Target: Nucleoside diphosphate kinase regulator

Target sequence: MERKPNITLSSLDLDRIESLLEKNNSQFPGRDALEAELDRADVLDPAEIPANVVTMNSTVRFTILEIAKTNTLTLVYPKDMDGSTDKVSIFAPVGIALLGLSVGDEFKMPSPTGQVTVRVDAIEFQPESAGELHR

Starting minibinder sequence: SAKRIQVWLQLLQVQAVLAVAANEGVISEEEAEEIFQELKRLYDEAKSVEELEEVEKELQRVMREYQKRLKERRKEAAEESGEGNN

Modelled complex:
Amino acid sequence: MERKPNITLSSLDLDRIESLLEKNNSQFPGRDALEAELDRADVLDPAEIPANVVTMNSTVRFTILEIAKTNTLTLVYPKDMDGSTDKVSIFAPVGIALLGLSVGDEFKMPSPTGQVTVRVDAIEFQPESAGELHR
Amino acid sequence: SAKRIQVWLQLLQVQAVLAVAANEGVISEEEAEEIFQELKRLYDEAKSVEELEEVEKELQRVMREYQKRLKERRKEAAEESGEGNN
Repeated sequence: MERKPNITLSSLDLDRIESLLEKNNSQFPGRDALEAELDRADVLDPAEIPANVVTMNSTVRFTILEIAKTNTLTLVYPKDMDGSTDKVSIFAPVGIALLGLSVGDEFKMPSPTGQVTVRVDAIEFQPESAGELHR
Repeated sequence: SAKRIQVWLQLLQVQAVLAVAANEGVISEEEAEEIFQELKRLYDEAKSVEELEEVEKELQRVMREYQKRLKERRKEAAEESGEGNN
């Protein structure tokens, strides 16, 4: 029995990501997967988002299991990319995969050396929990 | 192998930046694809950690270049709409 859990997504993040996808016609890798996840997401008001869910502008600690490499990145909209090494765009495959996961969740993605597994270890900052919503 | 995965993820992040640059008109979609394919070829050809480090430096240079060009374009647009004479 296989069931793919839905991601959890704030209504604010959903609206902003959908608007962004409508304005960007480029076919980046993972675009179809991102659109599919948005279509099936469990959508909540920002005030109701659990503190352990990755949202836009969250700072997330995660581990790439196959190489035991831990990273901490802030998931940002493309306009907020600035060359910093601690940010990942929602258009990048890692960003797409992190959105809406909870602490302890894993996702798999292909790489040249086979599949890699990314596990969410912690959320070090979440705007919804901090009362710092993005409008 | 660890380095290879790390650099692969950076390559994909650069691809996303190139897509944004094309959407904002800094480069064409065709140019964005050509740049990505060249970076991917360099990545595919790298066999050692040292060669992967060189690819990583090139990816970081490209990332900085296009983020700079995007910032400059956005600044120019803001200055044009903000330049009022009374």

The structures and binding effects described here, however plausible, were computed rather than measured.

The first mutant, Gln13Asn, scored above the starting design and became the incumbent, the base for further mutations. In binder helix 1, Gln13 had rested against target Val88 and hydrogen-bonded to the Lys87 backbone. Asn13 kept these contacts, added a hydrogen bond to the backbone of target Ser89 and touched Met81. Being a methylene shorter probably placed the amide better against this target strand.

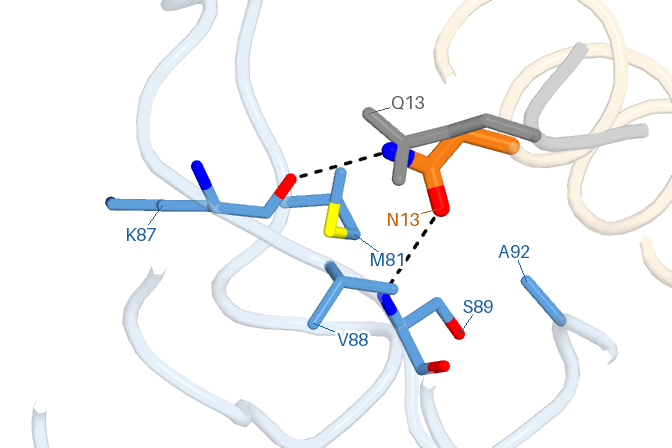
Gln13Asn near target Met81, Lys87, Val88 and Ser89, with the old side chain gray, the new one orange and target residues blue. The close-ups each come from a single predicted structure, whose polar contacts are dashed; a bond that most other predictions lack is treated as absent in the text.

Ala19Thr/Asn23Lys/Gln60Asn/Gln67Tyr scored far below the incumbent. Beforehand, binder Ala19 had touched target Phe28, and binder Asn23 had hydrogen-bonded to the target's Asn24–Ser26 loop. In binder helix 3, Gln60 had met target Gly83 and Thr85, while binder Gln67 had bonded to the target backbone at Pro78 and Met81. The mutant could not be placed reliably on the target, so no single mutation could be blamed.

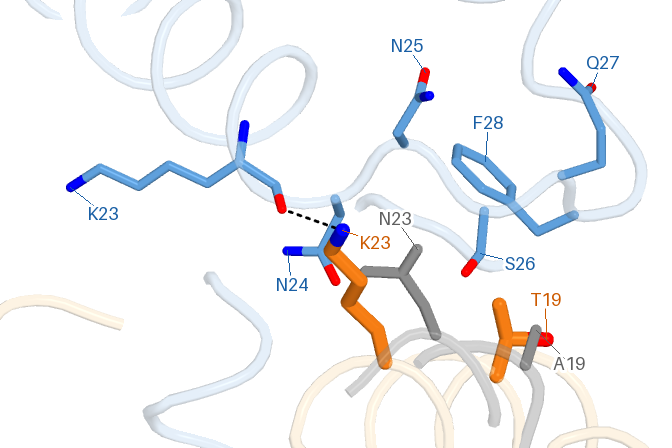
Asn23Lys and Ala19Thr beside target residues Lys23 to Phe28.

Leu12Tyr was expected to reduce affinity and was dropped. Binder Leu12 had lain against target Pro93, and the tyrosine kept that contact while also reaching target Pro29. Several contacts shifted along helix 1, including the loss of binder Ala19's with target Phe28, suggesting that the larger ring disturbed the seating of the helix.

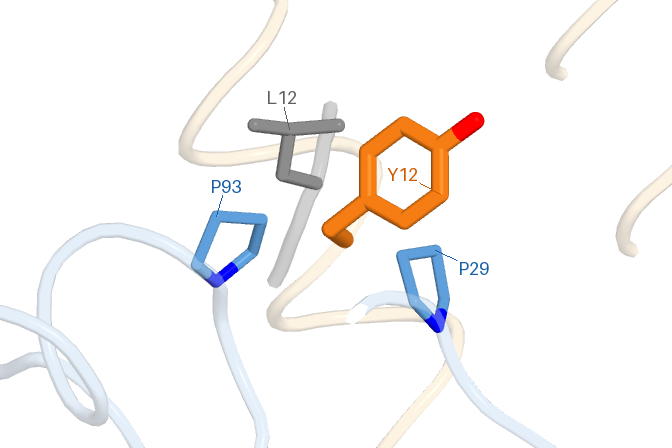
Leu12Tyr with target Pro29 and Pro93.

With Gln15Arg/Val17Thr, the design scored above the incumbent, and both mutations were carried forward. Binder Arg15 leaned on target Pro29, as the glutamine had. Binder Thr17 grazed target Met81, whereas the valine had made no lasting contact. These small differences did not explain the gain or show which mutation supplied it.

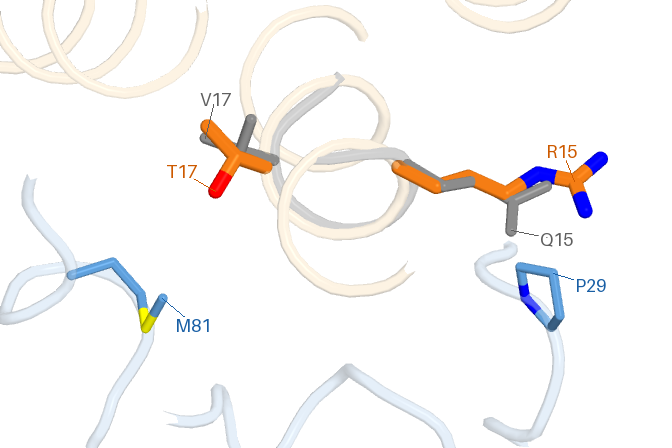
Gln15Arg and Val17Thr with target Pro29 and Met81.

Asn23Gln scored below the new incumbent. Binder Asn23 had touched target Asn24 and hydrogen-bonded to the Asn25 backbone, but the glutamine only rested against target Ser26. The extra methylene probably carried the amide out of position for bonding to this loop.

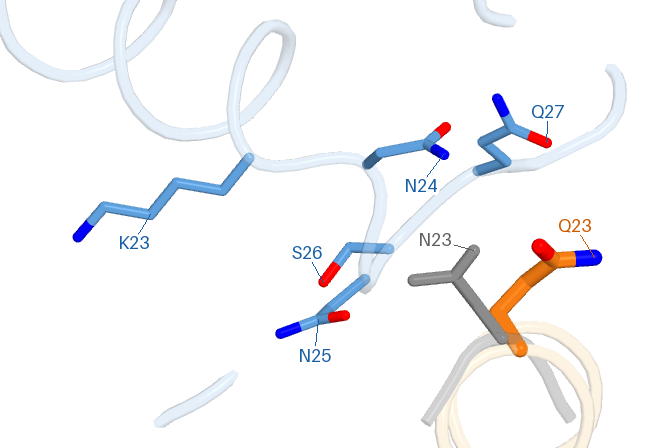
Asn23Gln beside target residues Lys23 to Gln27.

The mutant Ala2Pro/Leu9Ile/Asn13Gln/Thr17Ala was expected to hurt binding and was set aside. Binder position 2 exchanged target Lys69 for Ile67, position 9 settled against target Val94, and position 17 lost its faint contact with target Met81. Restoring glutamine at position 13 removed the hydrogen bonds to the target's Lys87 and Ser89 backbone. That was a plausible cause, given the earlier test of this position alone.

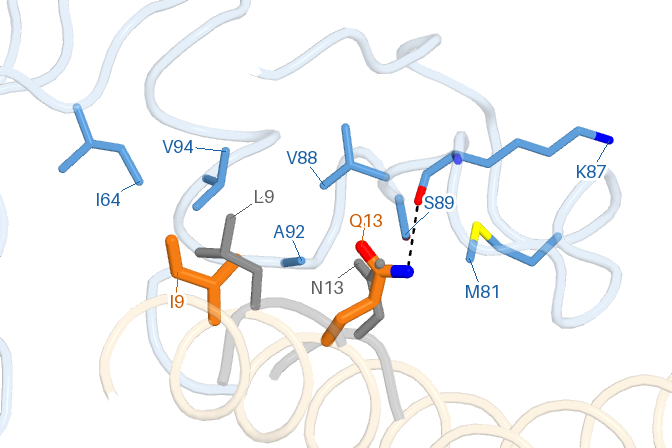
Asn13Gln and Leu9Ile near target Lys87, Val88, Ser89 and Val94.

Gln10Leu/Ala19Ser/Val20Thr/Tyr43His was expected to enhance affinity and became the incumbent. Binder Ser19 sat more firmly against target Phe28 than the alanine had, and His43 in binder helix 2 preserved a ring against target Pro112. However, position 10 lost target Thr85, and position 20 loosened on target Pro78 and Phe91. Elsewhere, binder Leu9 closed onto target Met109, and binder Asn23 moved its hydrogen bond from the backbone of target Asn25 to that of Gln27. The gain may have reflected this overall resettling, and no one mutation could be credited.

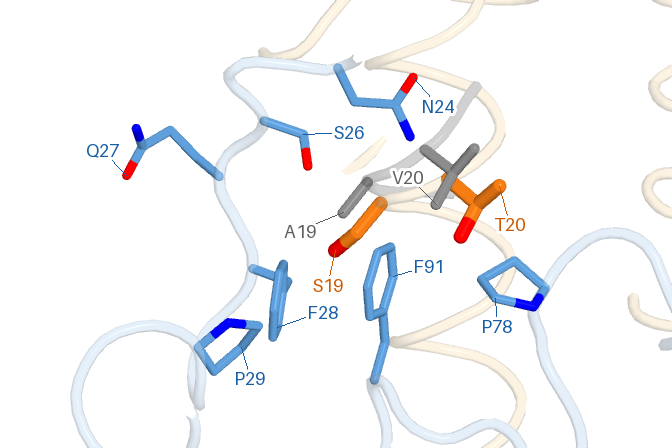
Val20Thr and Ala19Ser near target Phe28, Pro78 and Phe91.

Next came Arg4His/Leu9Trp/Leu12Met/Asn23Thr, which scored far below the incumbent. Binder Trp9 spread beyond target Met109 to Phe62, Ile64, Val94 and Val118, while binder Met12 stayed on target Pro93. Binder His4 only brushed target Pro112, and the threonine at 23 lost the hydrogen bond to the target's Gln27 backbone. Broader hydrophobic contact did not rescue the combination, and the indole may instead have crowded the site.

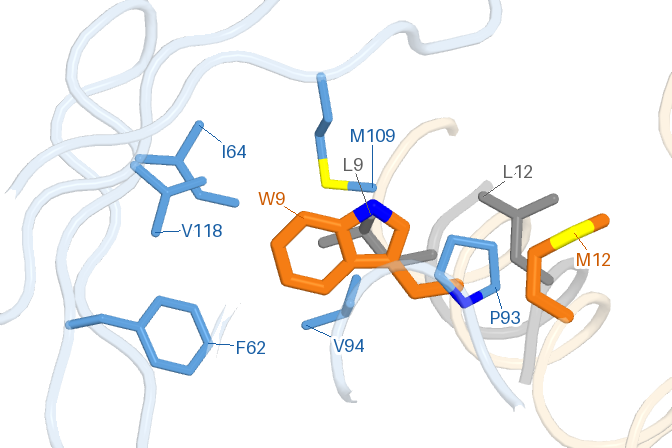
Leu9Trp and Leu12Met with target Phe62, Ile64, Pro93, Val94, Met109 and Val118.

Arg4His/Gln6Glu/His43Trp/Arg64Gln was expected to hurt relative to the incumbent. Binder Glu6 added a salt bridge to its contact with target Lys69, binder Trp43 reached target Thr113 as well as Pro112, and position 64 remained on target Gly83. Binder His4, however, gave up the arginine's contact with target Pro112. That loss, or the more negative charge of the binder, may have outweighed the additions.

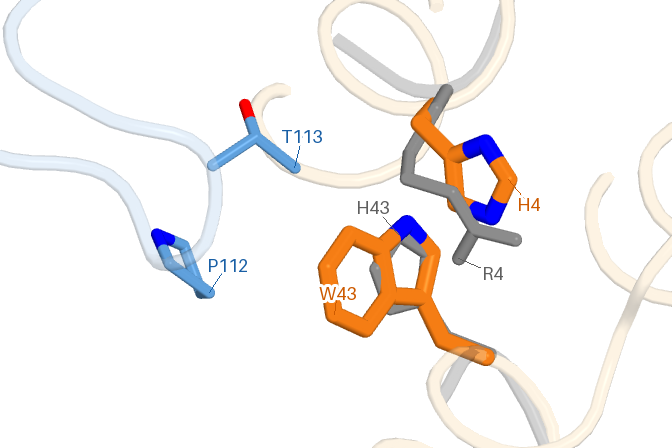
His43Trp and Arg4His with target Pro112 and Thr113.

Met63Trp, in binder helix 3, scored below the incumbent. Either side chain lay against target Met81, but with tryptophan present, binder Asn13 lost target Val88 and its hydrogen bonds to the Lys87 and Ser89 backbone. The rigid, bulky ring probably kept the binder from sitting close to that strand.

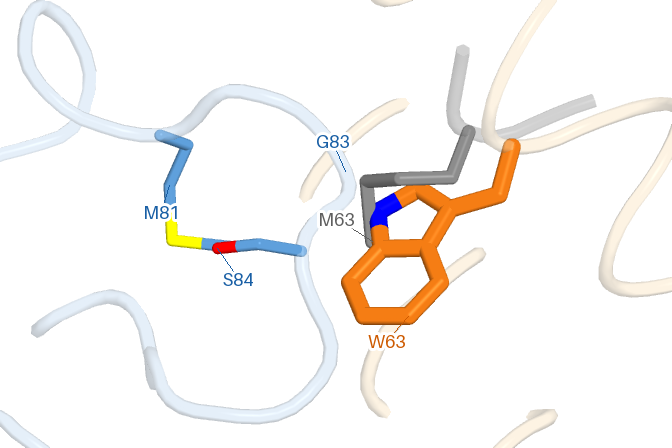
Met63Trp with target Met81, Gly83 and Ser84.

Together, Arg4Trp/Gln67Lys were expected to reduce affinity greatly. Binder position 4 slid from target Pro112 to Thr113, while position 67 lost target Met81 and touched Asp82 without forming a salt bridge. Binder Ser19 also parted from target Phe28, and binder Asn23 lost its bond to target Gln27, so the disturbance appeared to extend well beyond the mutated sites.

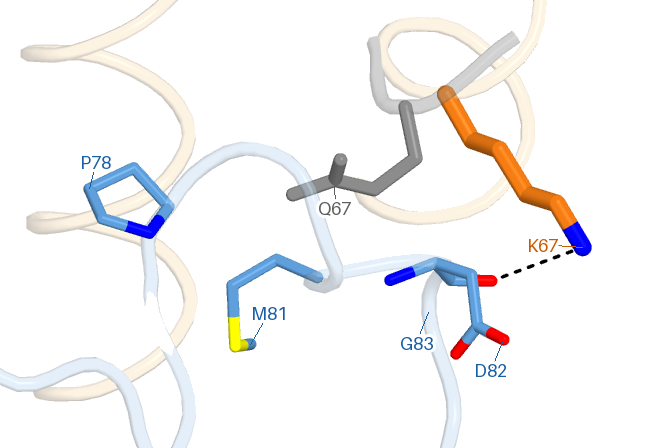
Gln67Lys with target Pro78, Met81, Asp82 and Gly83.

The Arg74Asp mutant scored below the incumbent. The long arginine in binder helix 3 had reached target Lys79, whereas the aspartate made no stable contact. Although an acid might seem the natural partner for a lysine, reach apparently mattered more here than opposite charge.

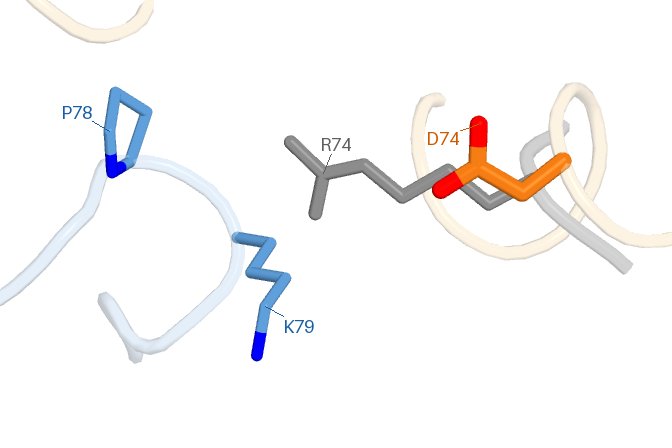
Arg74Asp with target Pro78 and Lys79.

Trp8Lys was expected to hurt severely. Binder Trp8 had lain against Ser111 and Pro112 in a target loop, and with lysine there, no trustworthy binding arrangement emerged. Aromatic faces stack well on proline rings, so the indole probably provided an anchor that a flexible, charged chain could not replace.

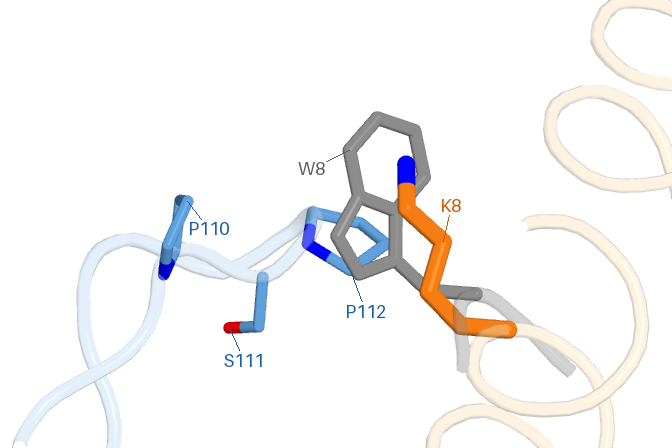
Trp8Lys with target Pro110, Ser111 and Pro112.

Thr20Val/Leu52Phe/Gln60Lys/Arg64Lys scored below the incumbent. Binder Val20 recovered closer contact with target Pro78 and Phe91, and position 52 stayed off the interface. Position 60 still met target Thr85, but the lysine at 64 touched target Gly83 more faintly than the arginine had. These contacts offered no clear explanation for the decline.

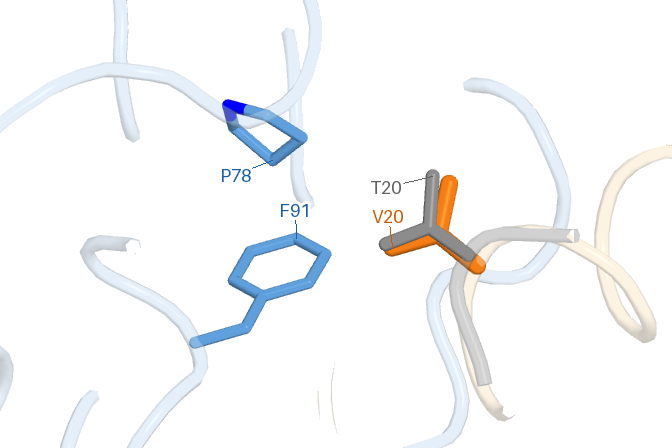
Thr20Val with target Pro78 and Phe91.

For Ala2Tyr/Leu12Met/Ser19Val/Ser81Glu, a large reduction in affinity was expected. Binder Tyr2 kept target Ile67, added Lys69 and hydrogen-bonded to Asn71. Binder positions 12 and 19 retained target Pro93 and Phe28 respectively, and position 81 remained out of contact. Meanwhile, unmutated binder Leu9, Asn23 and Gln67 lost their respective interactions with target Met109, Gln27 and Asp82, perhaps costing more than the tyrosine contributed.

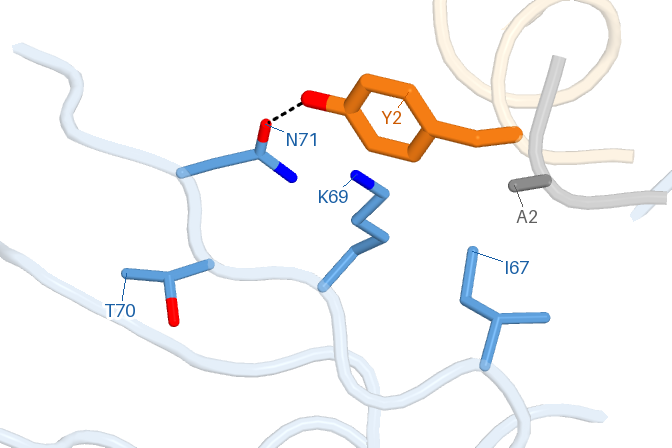
Ala2Tyr with target Ile67, Lys69, Thr70 and Asn71.

Arg4Lys/Ile5Leu scored far below the incumbent, although both mutations were conservative. Binder Lys4 kept the charge but lost target Pro112, while binder Leu5 touched target Ile64 in addition to Ile67. Binder Ala2 and Arg15 came away from target Ile67 and Pro29 respectively. Side-chain shape therefore seemed to matter at one or both mutated positions.

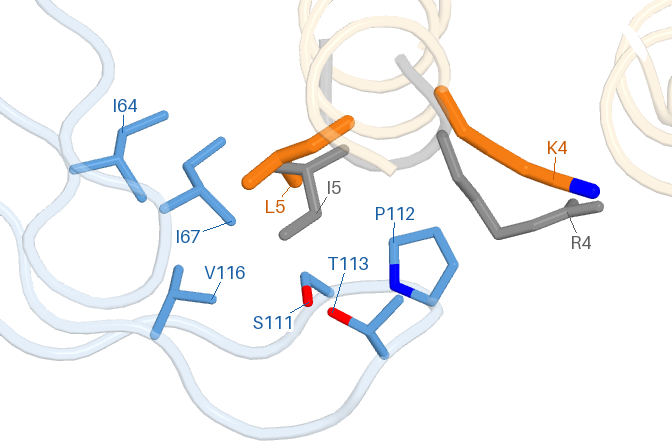
Ile5Leu and Arg4Lys near target Ile64, Ile67 and Pro112.

Ile5Glu/Asn23Gly was expected to reduce affinity sharply. Binder Glu5 still met target Ile67, but set a charge against a hydrophobic side chain. Binder Gly23 only skimmed target Asn25 and Ser26 and lost the bond to the Gln27 backbone. Glycine also tends to weaken helices, so either mutation could have been responsible.

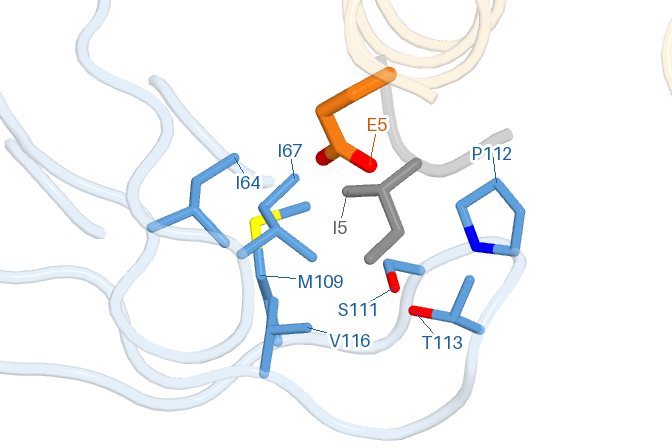
Ile5Glu near target Ile64, Ile67, Met109 and Val116.

The best design overall was Gln10Leu/Gln13Asn/Gln15Arg/Val17Thr/Ala19Ser/Val20Thr/Tyr43His. It scored far above the starting design, and its interface was predicted with confidence.

Final sequence: SAKRIQVWLLLLNVRATLSTAANEGVISEEEAEEIFQELKRLHDEAKSVEELEEVEKELQRVMREYQKRLKERRKEAAEESGEGNN

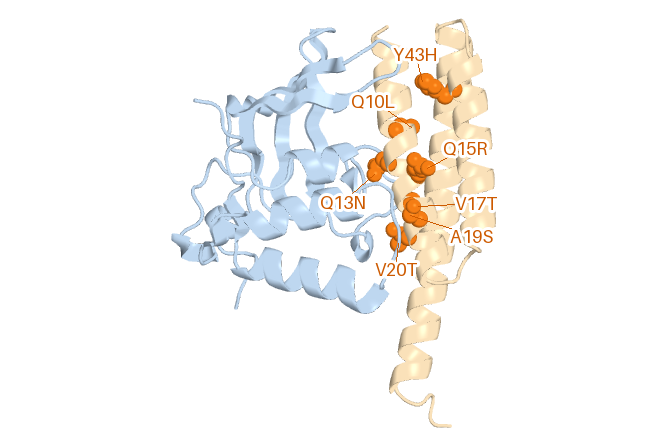
The whole final complex, with the target pale blue, the binder pale orange and side chains that differ from the start as orange spheres.

The predictions favored a binder whose helix 1 carried most of the interface. Single mutations gave the clearest preferences: an aromatic Trp8 against target Ser111 and Pro112, leucine rather than tyrosine at 12 against target Pro93, and short asparagine amides at 13 and 23 to bond to the target backbone. In binder helix 3, they favored a flexible Met63 beside target Met81 and a long Arg74 reaching target Lys79.

Combined mutations gave less certain support for binder Arg4 on target Pro112, aliphatic binder Ile5 and Leu9 on target Ile67 and Met109, and binder Gln67 beside target Met81 and Asp82. Binder Arg15, Ser19 and His43 were favored only as members of groups. The predictions argued against extra bulk at binder positions 12 and 63, longer amides at 13 and 23, lysine at 8, aspartate at 74 and probably a charge at 5. New contacts tended not to help when they displaced the backbone hydrogen bonds and close fit already in place.